# Side-chain swaps in a minibinder for a phosphotransferase IIA subunit

The binder covers a helical surface on the bacterial lactose/cellobiose-specific IIA subunit of the phosphotransferase system (PTS). Methionines and other nonpolar residues lie along this surface among polar and charged side chains. The binder, 85 residues long, meets it with its first two helices.

Target sequence: MTYDELSEYAMQIIANSGMSRSSSMQAIQFAKKGNFEKVEECMKEADKYFLEAHEIQTDLIVKETSSEEKIILNLIMVHAQDHLTMALLTKDLAKEIIELHKK

Starting binder sequence: GAIERMVRFVRNLLLAMEQRARNVANATDGEMPADTRADEEETIRRMAGVIHELITMALASARRAGNRGAVDELLDYRRFVRLLQ

Folding the sequences together gives this model.
Amino acid sequence: MTYDELSEYAMQIIANSGMSRSSSMQAIQFAKKGNFEKVEECMKEADKYFLEAHEIQTDLIVKETSSEEKIILNLIMVHAQDHLTMALLTKDLAKEIIELHKK
Amino acid sequence: GAIERMVRFVRNLLLAMEQRARNVANATDGEMPADTRADEEETIRRMAGVIHELITMALASARRAGNRGAVDELLDYRRFVRLLQ
Repeated sequence: MTYDELSEYAMQIIANSGMSRSSSMQAIQFAKKGNFEKVEECMKEADKYFLEAHEIQTDLIVKETSSEEKIILNLIMVHAQDHLTMALLTKDLAKEIIELHKK
Repeated sequence: GAIERMVRFVRNLLLAMEQRARNVANATDGEMPADTRADEEETIRRMAGVIHELITMALASARRAGNRGAVDELLDYRRFVRLLQ
């Protein structure tokens, strides 16, 4: 796997993670307005984008563990992992904030 | 190659964001109240920030490869995305 090929995967992780975070933030905004139908839609979208980002990471892990060729990391992929983790954290925190607004 | 796929990926994200921006611009007040419009606009700005970051990464790769077509296209996308931020 080349440097640019790995960077392309990293960009996809960053983009899908960013869209997941954006959808989680939208869900919070709708919860503040009491529009829980839109909250559900936004959280489903956040889940969809997070899963897409996570699948890319999983595919890379499977490729590395199922072959003799190691994947040489670059800083862009390390950065992408930060985005993926932050998307998960944001989604989990959004769920808690949404519950607070249901009361 | 990878650079061409990066450029196509950025283009598709920009098209999706542009459609979202058009939906906001075309919505009547009955379809999209003012506070919902403001939230949608903020969402578009956040997405533009992510896309700007991706353009920066793709530009670095395209420049290293000497891919002038990709560089020119990405610079056009960067100009557009900066208008949305």

All structures and binding effects here are computed predictions, so experiments might show something different. Each variant is made from the best design so far and compared with it.

## I3R+A58M

Binder Ile3, in helix 1, grazes target Asp4, while binder Ala58, in helix 2, rests against target Met11. What happens when they become arginine and methionine?

The result is a large predicted loss, and the variant cannot be placed reliably on the target. Methionine may crowd target Met11, but the effects of the two swaps cannot be separated.

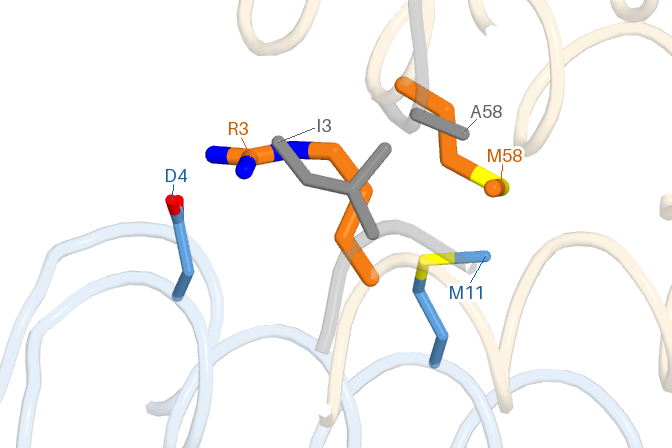
I3R+A58M laid onto the earlier design's pose, with old side chains in gray, new ones in orange, and target Asp4 and Met11 in blue. The close-ups each come from a single predicted structure, whose polar contacts are dashed; the text follows the consensus of the predictions, so the two can differ.

## E53Q

Glu53, in binder helix 2, forms a hydrogen bond with target His79. How does glutamine, its uncharged counterpart, compare?

The swap is predicted to diminish binding, and the binder's placement becomes uncertain. Glutamine can also form hydrogen bonds, which suggests that the negative charge matters here.

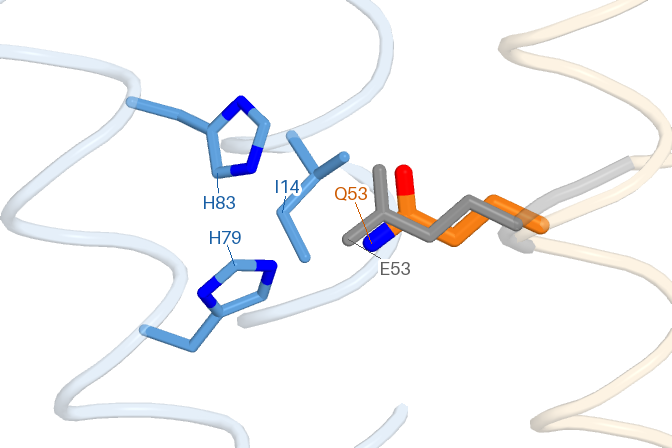
E53Q beside target Ile14, His79 and His83.

## M57K

Met57, in binder helix 2, lies against target Met11 and Ile14. What does lysine do in its place?

This variant is expected to be a much weaker binder, with no dependable bound arrangement. Burying a charge against nonpolar residues is probably too costly.

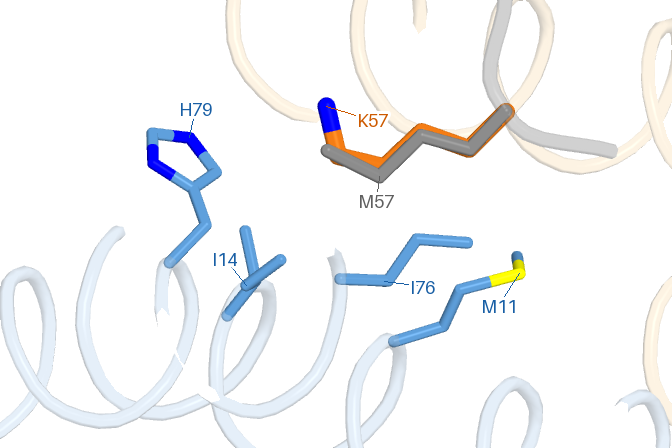
M57K with target Met11, Ile14, Ile76 and His79.

## D35E

Asp35, in binder helix 2, only just reaches target Lys33. Does the longer glutamate make a difference?

It is predicted to be neutral, so aspartate stays. Glu35 does settle against target Lys33, but contact between flexible side chains at the edge of the site may be worth little.

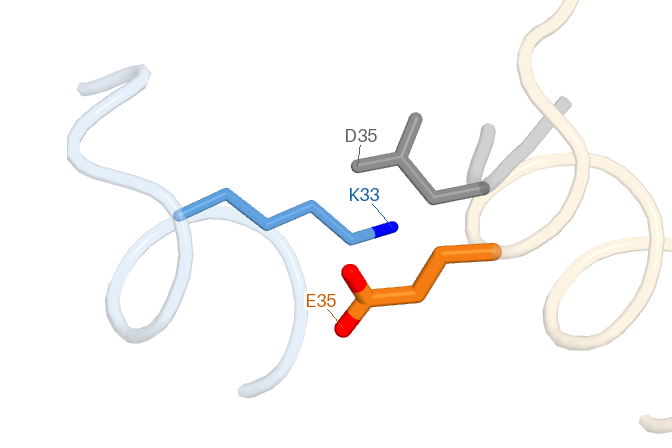
D35E next to target Lys33.

## L13F

Leu13, in binder helix 1, contacts target Met19. What is the effect of a phenylalanine ring here?

Predicted binding is about the same, and leucine is retained. Phe13 reaches target Ala15 as well as Met19. Elsewhere, binder Arg46 and Val50 gain contacts while Asp39 and Thr43 lose some, so the changes may cancel.

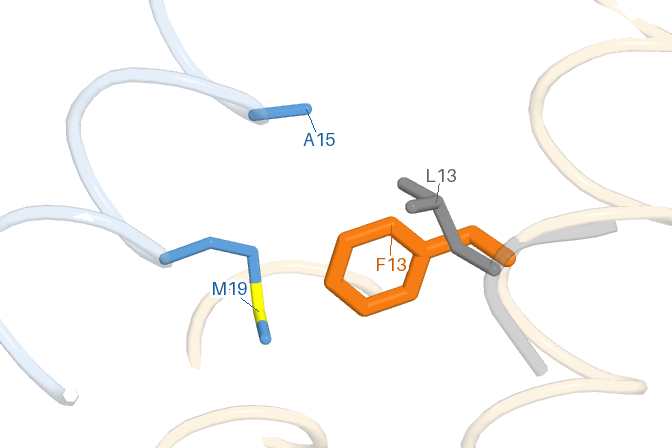
L13F near target Ala15 and Met19.

## R5V

Arg5, in binder helix 1, lies along target Glu8 and forms a salt bridge with it. How does the design fare with valine?

The swap is predicted to be deleterious and leaves the binding mode unclear. A short, uncharged side chain cannot make the salt bridge, which is the likely cause.

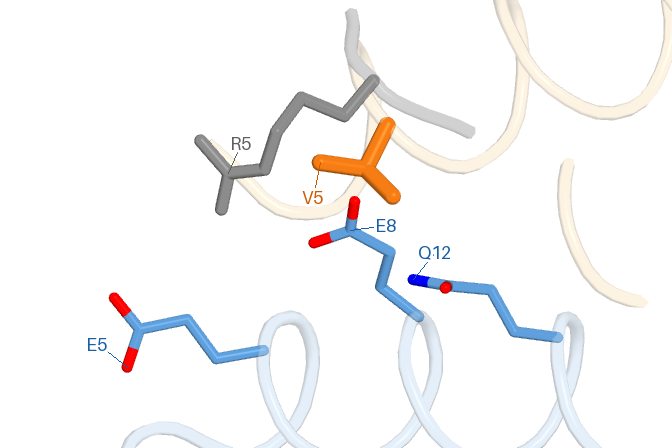
R5V laid onto the earlier design's pose, near target Glu5, Glu8 and Gln12.

## M47R

Met47, in binder helix 2, makes only glancing contact with target Met19 and Ser22. What changes with arginine?

The modelled interface improves greatly, and this variant replaces the starting binder as the best design so far. Arg47 forms a salt bridge with target Glu45 and hydrogen bonds with Ser22, Ser23 and the backbone of Met19, while also resting against Met19. Binder Val50 gains contact with target Ile14. Arginine probably suits this spot because its hydrocarbon stem can cover nonpolar surface while its charged tip reaches several polar partners.

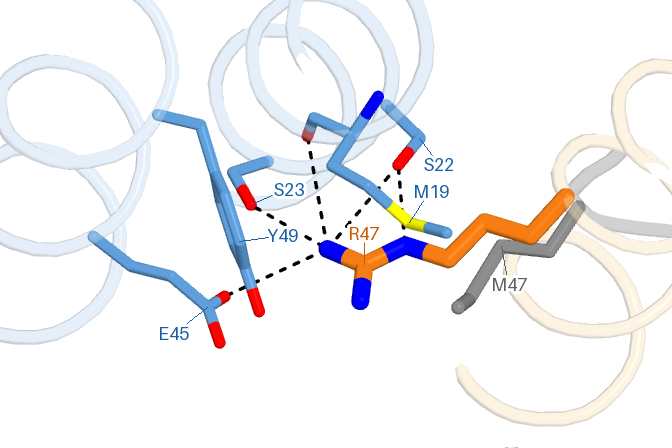
M47R among target Met19, Ser22, Ser23, Glu45 and Tyr49.

## L54D

Leu54, in binder helix 2, sits against target Met11, Ile14 and Ala15. What if it becomes aspartate?

The modelled interface deteriorates. Asp54 keeps only the contact with target Met11, and the contacts of binder Arg47 and Val50 shift. A short, charged side chain seems poorly matched to this nonpolar patch.

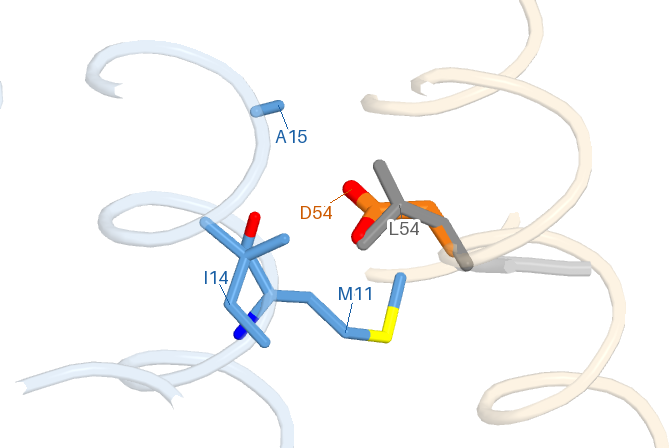
L54D facing target Met11, Ile14 and Ala15.

## E40K+R46P

In binder helix 2, Glu40 forms a hydrogen bond with target Gln26, and Arg46 brushes target Ser22 and Met25. What follows when they become lysine and proline?

The pair is predicted to diminish binding sharply. Lys40 finds no lasting partner, and Pro46 merely grazes target Ser22. Binder Asp35 and Asp39 lose contacts, though Leu13 and Glu42 gain some. The lost hydrogen bond, the reversed charge and proline's tendency to disrupt helices could each contribute.

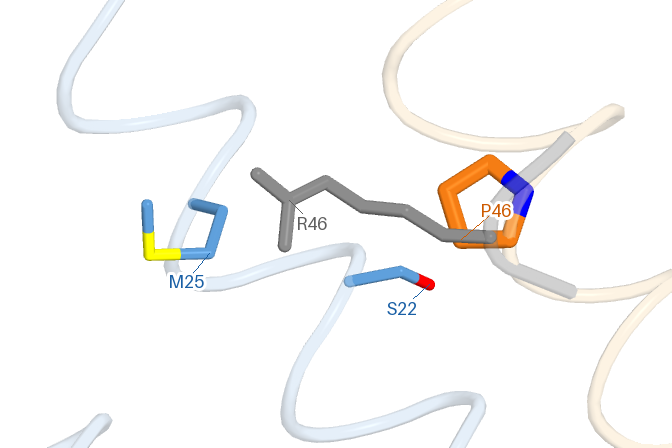
The R46P swap beside target Ser22 and Met25.

## M17L

Met17, in binder helix 1, has no consistent contact with the target. Does a change to leucine matter?

It brings a predicted gain and is carried forward. Leu17 has no consistent target contact either, so the contacts do not explain the result.

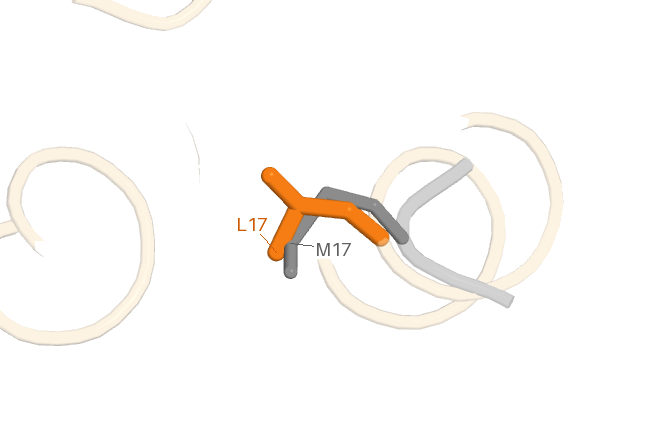
M17L, with no target residue close enough to be drawn.

## D39I

Asp39, in binder helix 2, touches target Gln29 and forms a salt bridge with Lys33. How does isoleucine fare here?

It is predicted to boost binding and joins the best design so far. Ile39 gives up the salt bridge and lies against target Gln26, Gln29 and Phe30, while binder Val50 trades contact with target Ile14 for Gly18. Nonpolar contact with the ring may be worth more than an exposed charge pair.

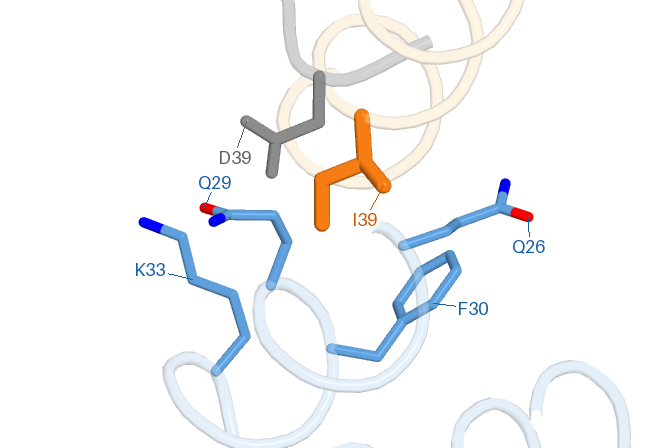
D39I with target Gln26, Gln29, Phe30 and Lys33.

## F9L+M57I

Binder Phe9, in helix 1, contacts target Gln12 and Ala15, and binder Met57 now touches target Met11, Ile14 and Ile76. What happens with leucine and isoleucine, respectively?

The variant is expected to be a stronger binder, and both swaps are kept. Leu9 meets target Met11 and Gln12, Ile57 meets target Met11 and Ile76, and binder Val50 adds contact with target Met19. Unlike the earlier lysine, isoleucine keeps position 57 nonpolar. The pair may fit better around target Met11, though neither swap can be credited alone.

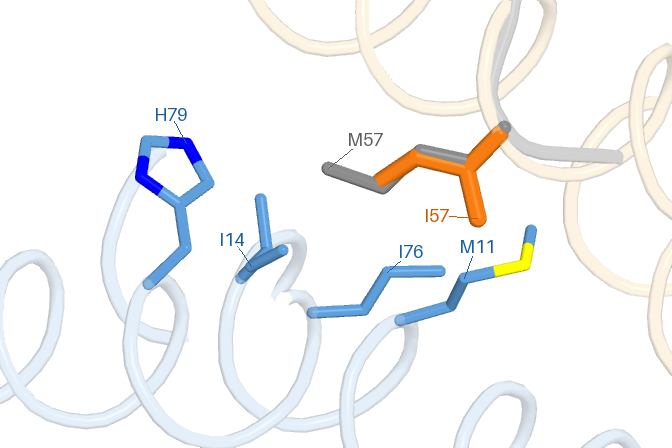
The M57I swap near target Met11, Ile14, Ile76 and His79.

## R20Q

Arg20, in binder helix 1, forms a hydrogen bond with target Gln26. What does the shorter glutamine do?

The modelled interface is no better or worse, so arginine stays. Gln20 has no steady partner, and binder Ile39 loses touch with target Gln26. New contacts from binder Arg46 to target Ser22, and from Arg47 to the target Met19 backbone, may compensate.

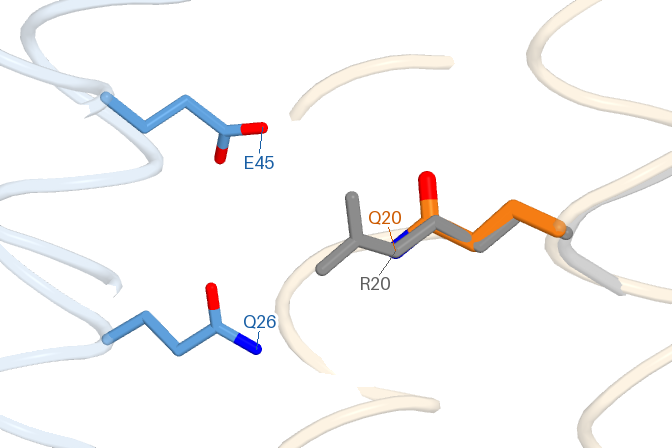
R20Q with target Gln26 and Glu45.

## L54F

Binder Leu54 still covers target Met11, Ile14 and Ala15. How does the larger phenylalanine compare?

It is predicted to be strongly deleterious. Phe54 touches the same residues, but binder Arg46, Val50 and Ala58 lose contact with target Met25, Gly18 and Met11, respectively. The ring may wedge helix 2 away from the surface. Together with L54D, this suggests that both size and nonpolar character matter here.

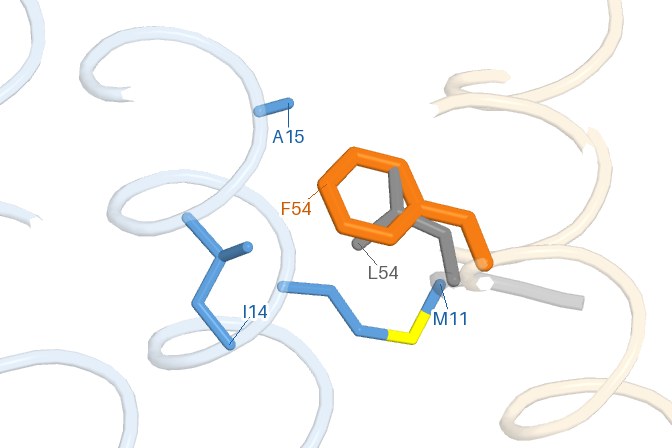
L54F facing target Met11, Ile14 and Ala15.

## I39W

Binder Ile39 lies against target Gln26, Gln29 and Phe30. What if tryptophan takes its place?

The outcome is a predicted loss. Trp39 retains only target Gln29, and contacts rearrange along helix 2, including a new salt bridge from binder Asp35 to target Lys33. The bulky ring probably cannot settle where isoleucine does.

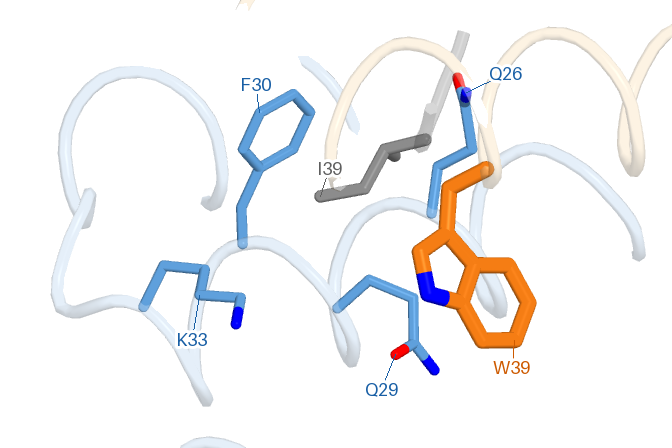
I39W beside target Gln26, Gln29, Phe30 and Lys33.

## L15Q

Leu15, in binder helix 1, makes no sustained contact with the target. Does polar glutamine change anything?

The swap is predicted to be neutral and is not adopted. Gln15 also lacks a steady target partner, consistent with a position that contributes little to the interface.

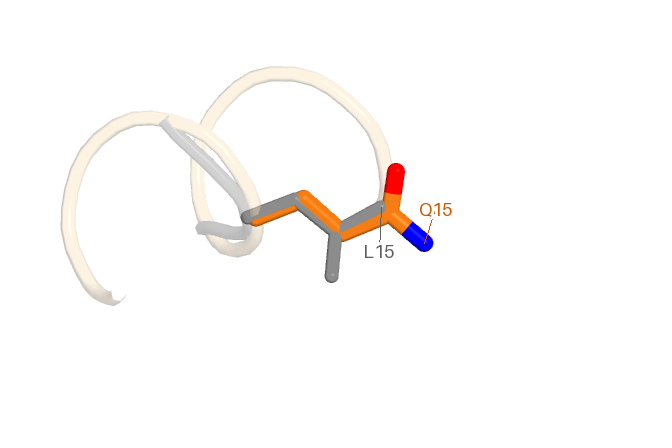
L15Q, with no target residue near enough to be shown.

## What does this target want from a binder?

The best design overall carries F9L+M17L+D39I+M47R+M57I and is expected to be a much stronger binder than the starting one.

Final binder sequence: GAIERMVRLVRNLLLALEQRARNVANATDGEMPADTRAIEEETIRRRAGVIHELITIALASARRAGNRGAVDELLDYRRFVRLLQ

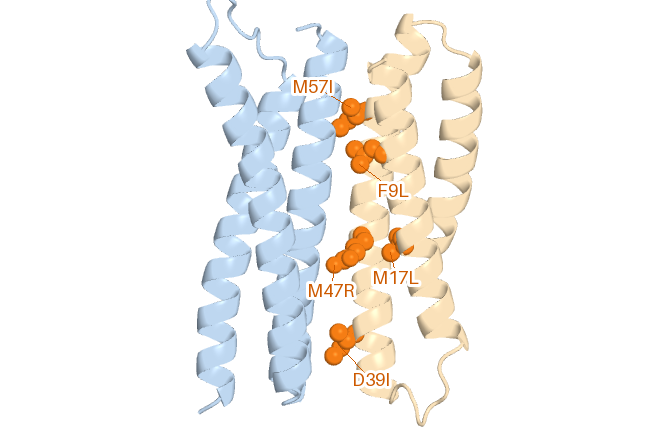
The whole final complex, with the target in pale blue, the binder in pale orange, and side chains that differ from the start as orange spheres.

The predictions favor medium-sized nonpolar side chains over the patch formed by target Met11, Ile14, Ala15 and Ile76. Binder Met6, Leu9, Leu54 and Ile57 supply these, with the small Ala58 alongside. Isoleucine is also preferred at binder position 39, against target Phe30, as is leucine at 17, for reasons the contacts do not reveal.

Among polar positions, the predictions favor arginine at binder position 47, the source of the largest predicted gain, where it reaches target Ser22, Ser23 and Glu45. They also favor keeping binder Arg5 opposite target Glu8 and binder Glu53 opposite target His79.

They disfavor lysine at binder position 57, aspartate at 54, and bulky rings at 54 or 39. The combinations I3R+A58M and E40K+R46P also bring large predicted losses, although the share of each swap is unknown.